Target, a flavin reductase from Micromonospora: MRPRRAIPHVAMRPLWRCRNCGAEWPCQPARLSLLAEYEGNRVSLLVYLGALAIEAEGQLRQLNPDHEVDLYGRFTHWARAR

Starting antibody Fv: VH: EVKLEESGGGLVQPGGSMKLSCAASGFDFSKYLMDWVRQSPEKGLEWVAEIDIKSQNYAIHYAESVKGRFTVSRDDSKSSVYLQMNSLRAEDTGIYYCSGGAFVYWGQGTLVTVSA VL: QVVLTQSPGIMSASPGEKVTITCSASSSISAMYWFQQKPGTSPKLWIYSTSKLVSGVPARFRGSGSGTSYSLTISRMEAEDAATYYCQQSSYYDITFGGGTKLEIK

A model of the two together, with the target as the first chain:
């Protein structure tokens, strides 16, 4: 049988690591999925990712005060128009 | 301050049933996936079950060793997660931890002893 | 299922010695997580995303590795570092821990 479903590449709070691959979110598959989902609506994607970056900053700062200094870039740079 | 508090452990005979509870505070419980992890001297830390959040349709996953015997559930209005354990075996003996946020937060554990 | 094999299972170190604990994965993973546990307490997240230290973890700790080979290193052993250390991964819904390494002070 085929009981297992495709595991989504979604973030797990508060570390913001990918459920599927365990890497820092957004992982490459998550980025591709989001670009496809927001095709033709890049501004909405950037607004969404920016809000997530603010949430992640608060959570990661509590866990590690030396948190990633470019968290906003991590969440959004790959989604900017080229 | 984050606090997770397990309860419901104790002594039970093989084949018996027991329900564990975990009450959470100090964070927005409804946004964090929750896990049960058990520990014994023989096997160390062993993941048991996970229940995800509402936006993930409360997806549930079990370790193969407990599938069909254990049921995990959560009640976001009570900030609580539960583990119903049926058909208990000697190898289920251990300390059961409630864990949140993909193992960032841990409770103190509750001891489950399965012995004739 | 990804099997994590820790080595050694038990070791002793004198104060000031360098300690290295290894964790080998049966297939490639993207990140390793480490937990410290002392007797009578619950595990504590110690190192996340392979190399990042949780707040309050002493700088003498280091995590490293990639693929199937990961390690936790203590540059100079202190008495307070005596504990059991577990590695952990979550590449899929199959969540696995290593068997643990009990680190004792001489």
């Amino acid at each position: 049988m085929r009981p297992r479903r495709a595991i989504p590449h979604v973030a797990m709070r508060p570390l913001w690591r990918c459920r599927n691959c365990g890497a820092e979110w957004p992982c490459q598959p998550a980025r591709l999925s989001l670009l496809a989902e927001y095709e033709g609506n890049r501004v909405s994607l950037l607004v969404y990712l920016g809000a997530l970056a603010i949430e992640a900053e608060g959570q990661l700062r509590q866990l590690n005060p030396d948190h990633e200094v470019d968290l906003y870039g991590r969440f959004t740079h790959w989604a900017r128009a080229r | 301050e984050v606090k997770l508090e397990e309860s419901g452990g104790g002594l039970v005979q093989p084949g018996g049933s027991m329900k564990l509870s975990c009450a959470a505070s100090g964070f927005d419980f409804s946004k964090y996936l929750m896990d049960w992890v058990r520990q014994s001297p023989e096997k160390g830390l062993e993941w048991v079950a996970e229940i995800d959040i509402k936006s993930q349709n409360y997806a549930i996953h079990y370790a193969e060793s407990v599938k069909g015997r254990f049921t995990v559930s959560r009640d976001d209005s009570k900030s609580s997660v539960y583990l119903q354990m049926n058909s208990l075996r000697a190898e289920d003996t251990g300390i059961y931890y409630c864990s949140g946020g993909a193992f960032v937060y841990w409770g103190q554990g509750t001891l489950v002893t399965v012995s004739a | 299922q990804v099997v994590l094999t820790q080595s050694p299972g038990i070791m002793s170190a004198s104060p000031g010695e360098k300690v290295t604990i290894t964790c080998s994965a049966s297939s490639s993973i993207s990140a390793m997580y480490w937990f410290q546990q002392k007797p009578g307490t619950s595990p504590k997240l110690w190192i996340y995303s392979t190399s990042k230290l949780v707040s309050g973890v002493p700088a003498r700790f280091r995590g490293s590795g990639s693929g199937t080979s990961y390690s936790l290193t203590i540059s100079r052993m202190e008495a307070e570092d005596a504990a059991t250390y577990y590695c952990q991964q979550s590449s899929y819904y199959d969540i696995t821990f290593g068997g643990g390494t009990k680190l004792e002070i001489k």

The site is mostly loop. One stretch, from Ile7 to Glu24, mixes hydrophobic residues such as Met12 and Leu15 with the charged Arg17, Arg19 and Glu24. A second patch runs from helical Leu63 through Asn64 to Glu68, with Arg74 nearby.

Antibody residues are marked VH or VL and numbered sequentially along each chain; unmarked residues belong to the target. Every structure and binding verdict here comes from computation, not measurement. Each candidate is built on and compared with the template, the best design so far.

## Candidate 1

Is binding to the target enhanced by VL Ser90Ile?

Result: Yes, predicted binding is enhanced, and this becomes the template. In CDR-L3, serine only grazes Arg17 and its neighbours, whereas isoleucine packs against Met12 and Arg17. A larger hydrophobic group probably fills spare room there. Hydrogen bonds also appear from VL Ser49 to Glu24 and from VL Gln88 to Arg17, although VH Tyr32 loses its bond to Gln59.

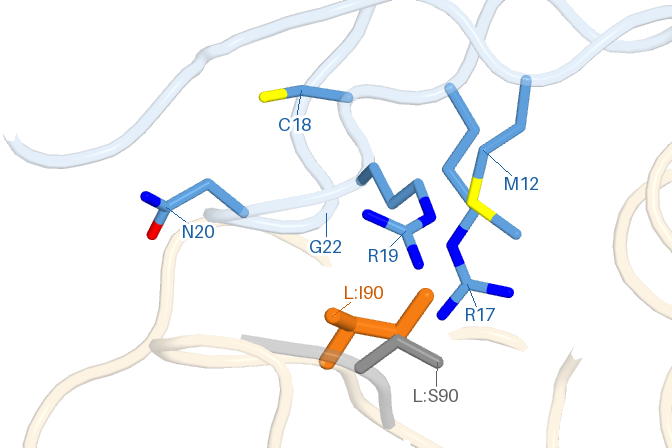
VL Ser90Ile near Met12 and Arg17, with the old side chain gray, the new one orange and target residues blue. The close-ups each come from a single predicted structure, whose polar contacts are dashed; only those that persist from model to model count as bonds in the text.

## Candidate 2

Does VL Tyr48His undermine what the template already does well?

Result: Yes, it severely undermines predicted binding. This framework tyrosine packs against Leu15 and Asn64 and hydrogen-bonds to Asn64 and Glu68. Histidine keeps only the Leu15 contact, probably because it is too short to reach the polar partners.

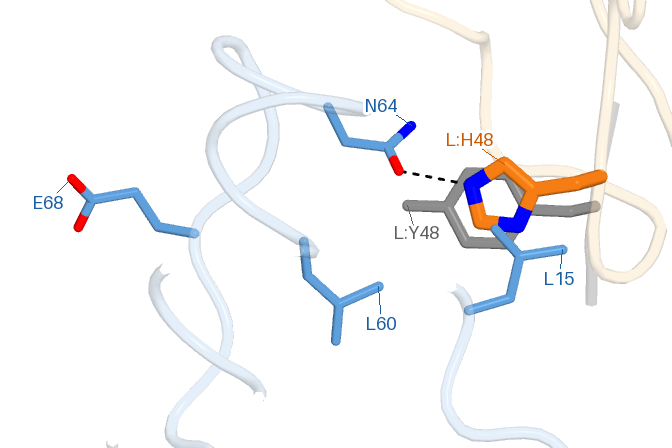
VL Tyr48His with Leu15, Asn64 and Glu68.

## Candidate 3

What do you expect VL Ser30Glu + VL Tyr33Asn to do to complex formation?

Result: It is predicted to be strongly disfavoured. Within CDR-L1, VL position 30 trades Ala23 for Cys21. VL Tyr33 lies against Leu15 and Arg17 and bonds to the Gly22 backbone, while asparagine merely brushes Arg17. Losing the ring is a plausible cause, though the substitutions are not separated.

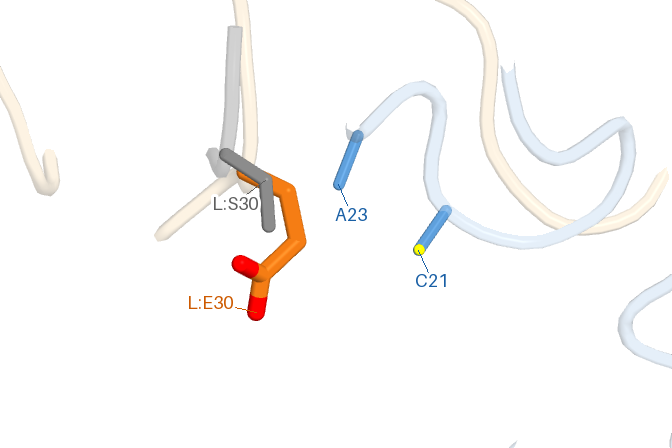
VL Ser30Glu beside Cys21 and Ala23.

## Candidate 4

Before we order VL Ser30Phe + VL Tyr48Asp, does it hurt binding?

Result: Yes, predicted binding suffers badly. The model cannot place the antibody reliably, so we have no new contacts to read. Aspartate removes the ring that meets Leu15 and could bring negative charge near Glu68, but the phenylalanine may also contribute.

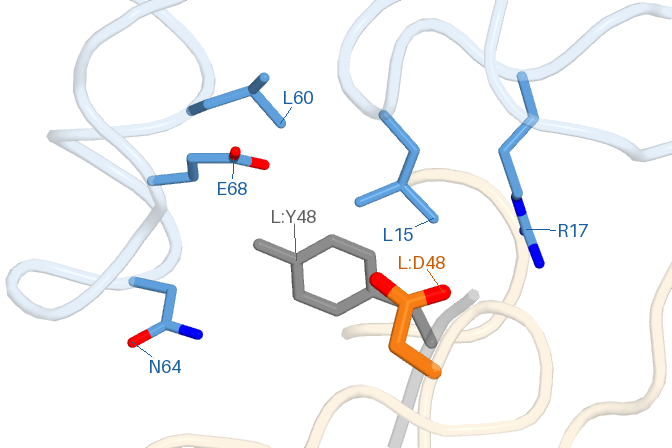
VL Tyr48Asp with Leu15, Asn64 and Glu68.

## Candidate 5

Does VL Ser49Lys + VL Tyr93Trp enhance binding?

Result: No, predicted binding is diminished. In CDR-L2, the new lysine forms a salt bridge with Glu24, but VL Lys52 loses its own, and the newcomer sits near the positive Arg74. Tryptophan in CDR-L3 retains packing on Ile7, Pro8 and Arg19 and adds Asn20, yet lacks tyrosine's bond to the Pro8 backbone. A new salt bridge may gain little when it only replaces another.

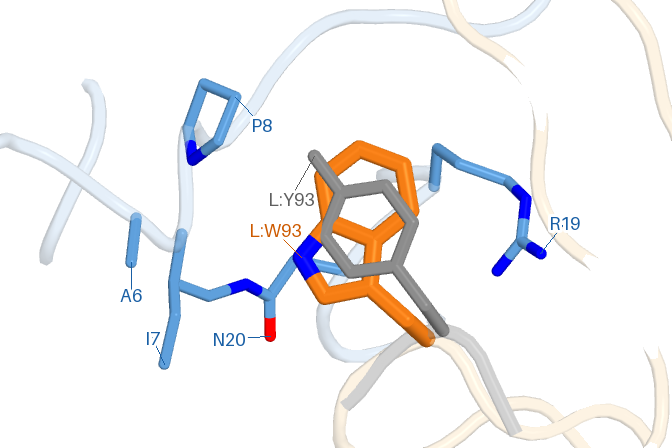
VL Tyr93Trp among Ile7, Pro8, Arg19 and Asn20.

## Candidate 6

Does VL Ser55Tyr undermine the template's hold on the target?

Result: No, it keeps pace in the prediction, and the template stays. This CDR-L2 position bonds to Leu63 backbone to backbone, which either residue can do. The ring adds packing on Pro65 without evident benefit.

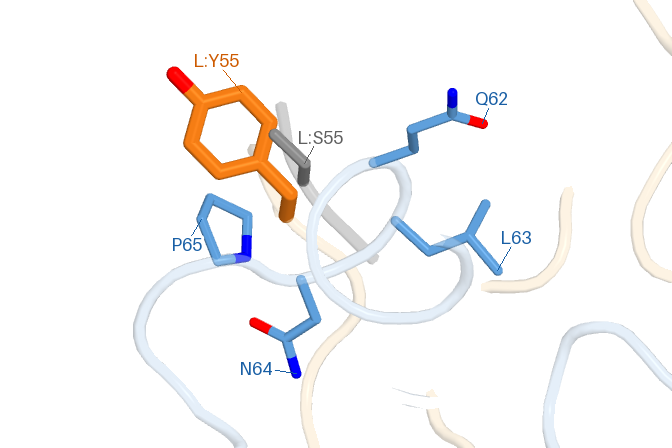
VL Ser55Tyr beside Leu63 and Pro65.

## Candidate 7

How does complex formation respond to VH Gly101Ile?

Result: It is predicted to be strongly disfavoured. The CDR-H3 glycine only skims Arg13 and Pro14, and isoleucine packs against Pro14, so the contacts do not explain the drop. The loop may need glycine's small size or backbone freedom.

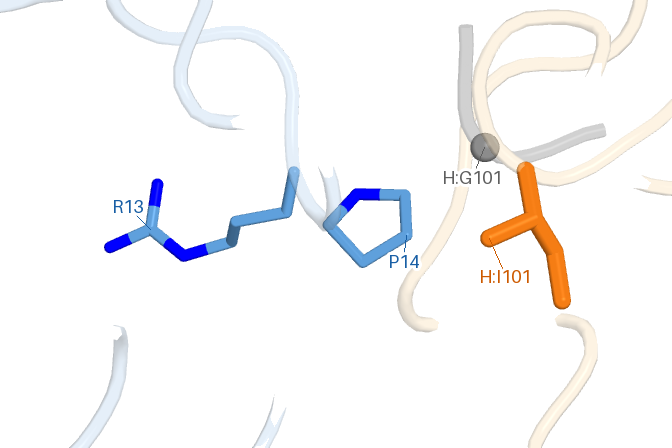
VH Gly101Ile beside Arg13 and Pro14.

## Candidate 8

Suppose VH Tyr105Met + VL Ile90Phe goes on the order sheet: does it hurt binding?

Result: Yes, predicted binding suffers heavily, and no dependable pose emerges. In the template, VH Tyr105 hardly meets Pro14, while VL Ile90 rests against Met12 and Arg17. Phenylalanine may overfill that space, or the tyrosine may support CDR-H3; we cannot tell which.

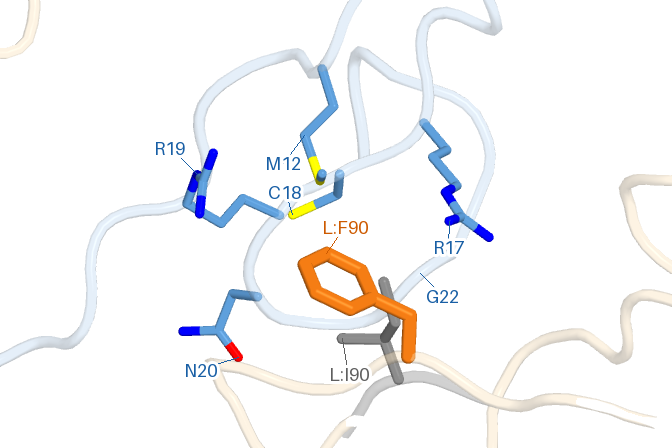
VL Ile90Phe near Met12 and Arg17.

## Candidate 9

Is binding enhanced by VL Tyr33Phe?

Result: No, predicted binding is greatly diminished. The ring still packs against Leu15 and Arg17, but without the hydroxyl there is no bond to the Gly22 backbone. The bonds from VL Ser49 to Glu24 and VL Gln88 to Arg17 also disappear, suggesting that this hydroxyl steadies a wider polar network.

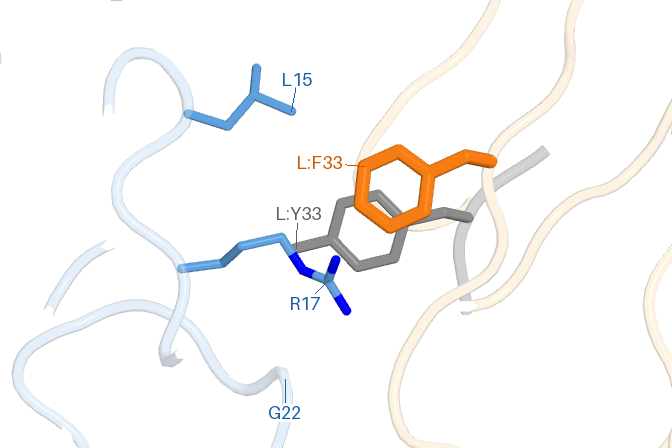
VL Tyr33Phe with Leu15, Arg17 and Gly22.

## Candidate 10

Does VH Gly101Ile + VH Ala102Phe undermine the template?

Result: Yes, predicted binding falls sharply, and the model finds no trustworthy arrangement. Bulky groups replace small CDR-H3 residues beside Pro14 and Met12. The isoleucine is already very costly alone, so we learn little about the phenylalanine.

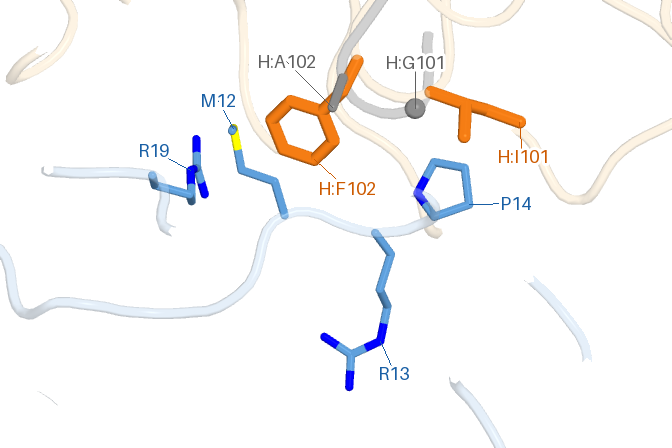
VH Gly101Ile + VH Ala102Phe near Met12, Arg13 and Pro14.

## Candidate 11

What is your forecast for complex formation with VH Gly101Leu + VL Tyr93Val?

Result: It is predicted to be disfavoured. Leucine reaches Pro14, but VH Tyr32 and VH Val104 lose their packing there, as though crowded out. Valine makes no lasting target contact, giving up tyrosine's packing on Ile7, Pro8 and Arg19 and its bond to Pro8. Either change could account for the decline.

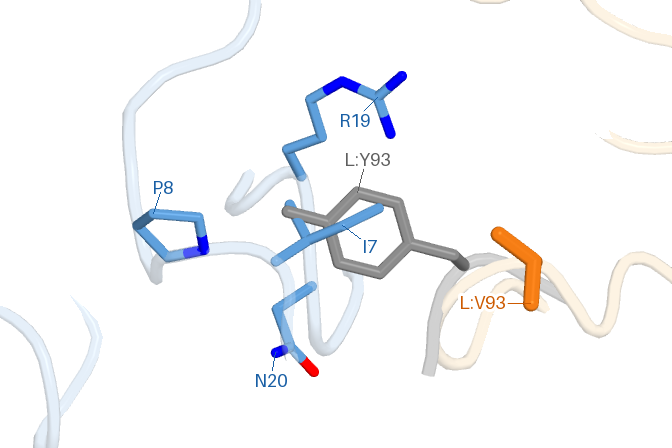
VL Tyr93Val with Ile7, Pro8 and Arg19.

## Candidate 12

Before we order VH Tyr32Phe + VL Tyr33Lys, does it hurt binding?

Result: Yes, predicted binding suffers greatly. Phenylalanine preserves the CDR-H1 packing on Arg13 and Pro14. Lysine, however, only grazes Leu15, losing Arg17 and the Gly22 bond, and the antibody shifts on the target. The lysine is the likelier cause, since it replaces a well-connected ring with positive charge near an arginine.

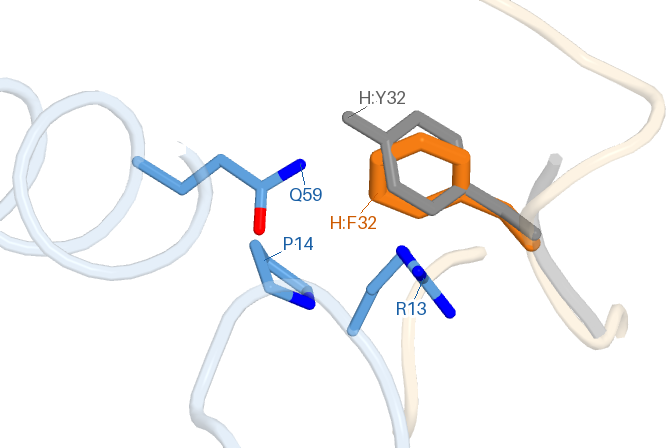
VH Tyr32Phe beside Arg13 and Pro14.

## Candidate 13

Is binding enhanced by VL Ser55Gly?

Result: Yes, predicted binding is enhanced, and this becomes the template. The backbone bond to Leu63 persists, nothing new forms, and VL Tyr93 loses its packing on Ile7. The contacts leave the gain unexplained, though glycine may let the backbone settle more comfortably.

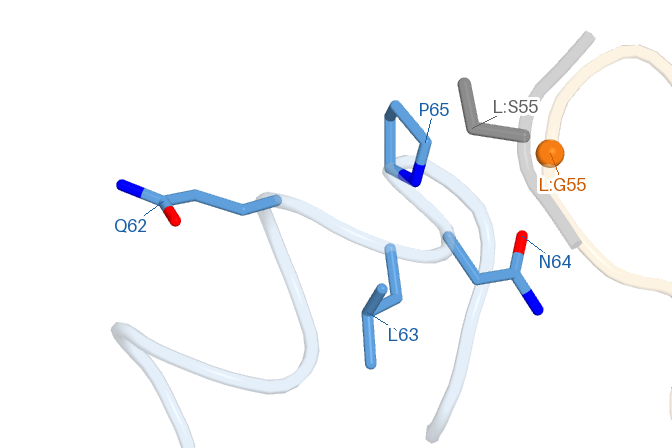
VL Ser55Gly beside Leu63 and Asn64.

## Candidate 14

With VL Gly55 in place, does VL Tyr48His undermine the template?

Result: Yes, it severely undermines predicted binding. Histidine keeps Leu15 but loses the hydrogen bond to Asn64, while VL Leu45 loses Leu15 and VL Gln88 its bond to Arg17. The same outcome on both templates suggests that tyrosine's reach matters.

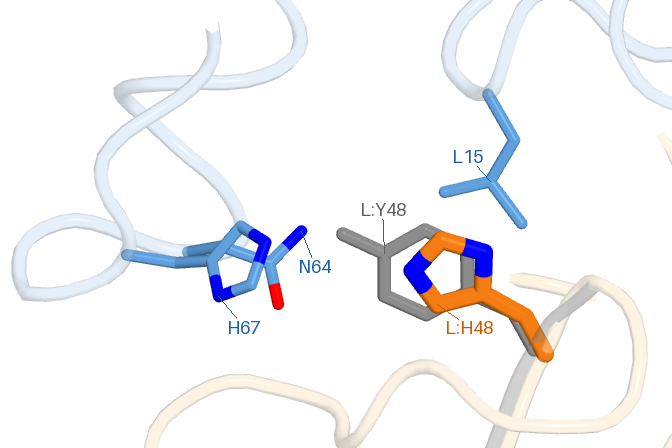
VL Tyr48His with Leu15, Asn64 and His67.

## Candidate 15

What happens to complex formation with VH Leu33Trp + VH Ala102Ser?

Result: It is predicted to be favoured, and both substitutions enter the template. The CDR-H1 leucine packs only on Met12, whereas tryptophan spans Val10, Met12 and Arg19. Serine keeps alanine's contact with Met12, although VL Ile90 loses that residue. A broad ring suits both hydrophobic groups and arginine's flat end, making tryptophan the likelier contributor, but neither substitution is tested alone.

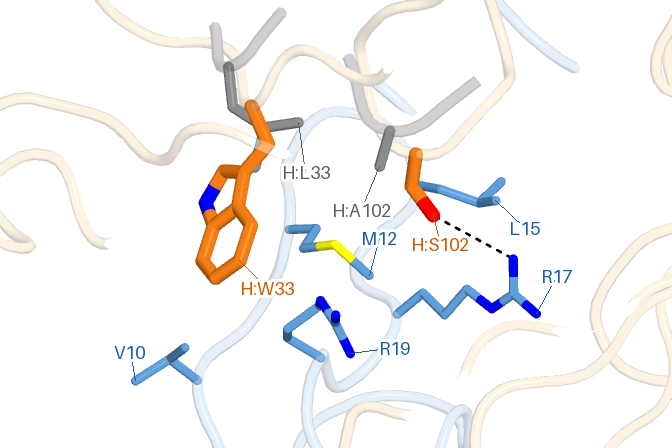
VH Leu33Trp + VH Ala102Ser around Val10, Met12 and Arg19.

## Candidate 16

If we order VH Trp33Glu + VH Ser102Phe, does it hurt binding?

Result: Yes, predicted binding suffers. Glutamate finds no stable partner, even with Arg19 in the neighbourhood. Phenylalanine takes up Met12 and Arg19, but the pose moves and VL Tyr33 loses its packing on Arg17. A ring supplied from CDR-H3 apparently does not make up for the one removed from CDR-H1.

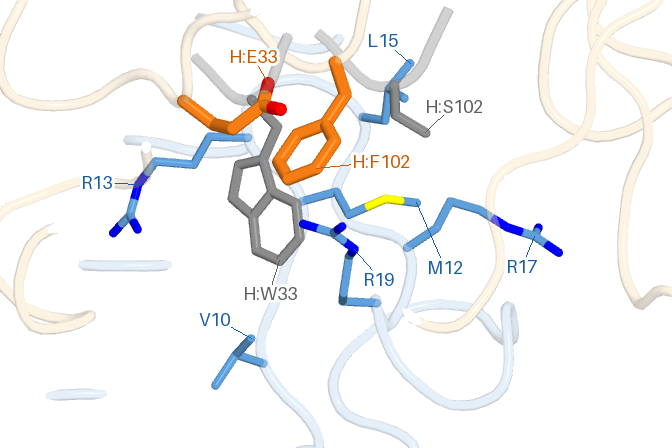
VH Trp33Glu + VH Ser102Phe around Val10, Met12 and Arg19.

## Candidate 17

Does VH Gly101Ser + VH Val104Leu enhance binding?

Result: No, predicted binding is diminished. Serine, like glycine, only skims Arg13, Pro14 and Leu15. Leucine keeps valine's contact with Pro14 but exchanges Leu15 for Leu63. Elsewhere, VH Trp33 loses Val10, and VL Tyr33 loses Leu15 and its Gly22 bond. Modest enlargements in CDR-H3 may disturb both chains' fit, though we cannot apportion the effect.

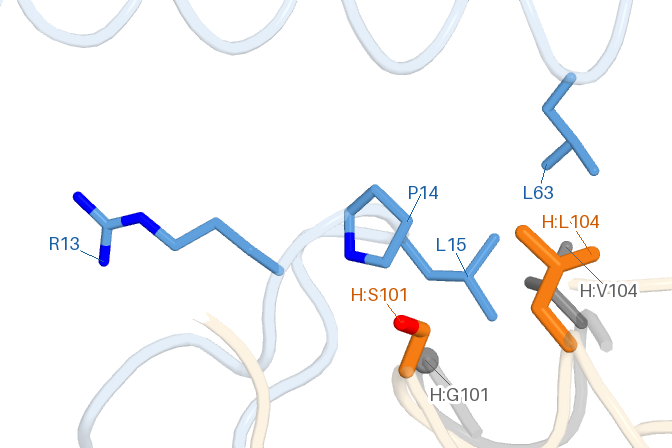
VH Gly101Ser + VH Val104Leu near Pro14, Leu15 and Leu63.

## The overall best

Candidate 15 is the best design, carrying VH Leu33Trp + VH Ala102Ser + VL Ser55Gly + VL Ser90Ile. Its interface is modelled with confidence, and its predicted binding is far better than that of the start.

Final sequence: VH: EVKLEESGGGLVQPGGSMKLSCAASGFDFSKYWMDWVRQSPEKGLEWVAEIDIKSQNYAIHYAESVKGRFTVSRDDSKSSVYLQMNSLRAEDTGIYYCSGGSFVYWGQGTLVTVSA VL: QVVLTQSPGIMSASPGEKVTITCSASSSISAMYWFQQKPGTSPKLWIYSTSKLVGGVPARFRGSGSGTSYSLTISRMEAEDAATYYCQQISYYDITFGGGTKLEIK

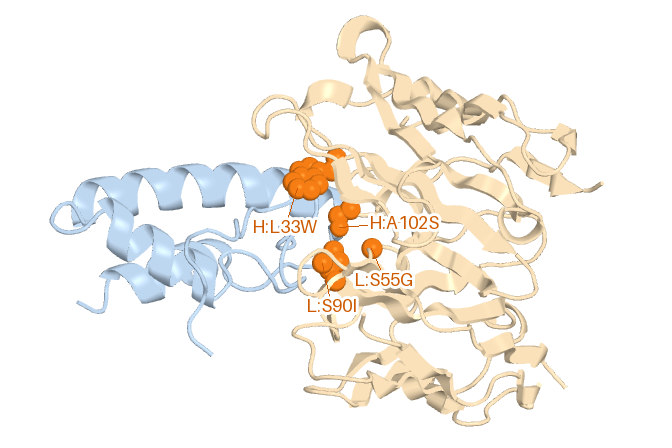
The whole final complex, with the target pale blue, the antibody pale orange and side chains that differ from the start as orange spheres.

## What does this target want?

Above all, the predictions favour tyrosines that both pack and hydrogen-bond. VL Tyr33 covers Leu15 and Arg17 while reaching the Gly22 backbone, and VL Tyr48 links Leu15 to Asn64 and Glu68. With less certainty, they favour keeping VL Tyr93 along Ile7, Pro8 and Arg19.

They also favour hydrophobic bulk in selected places: isoleucine at VL 90 against Arg17, and tryptophan at VH 33 across Val10, Met12 and Arg19, paired with a small serine at VH 102. Glycine does best at VL 55, where the backbone binds Leu63, and at VH 101, beside Pro14. Salt bridges from VH Glu50 to Arg19 and from VL Lys52 to Glu24 and Glu68 complete the modelled interface, though neither position is varied.

The predictions argue against removing the hydroxyl of VL Tyr33, shortening VL Tyr48 or enlarging VH Gly101. Every candidate that introduces a charged side chain also fares worse, although each carries another substitution. Extra contact alone is a poor guide here; the favoured designs add packing while preserving the hydrogen bonds of those key tyrosines.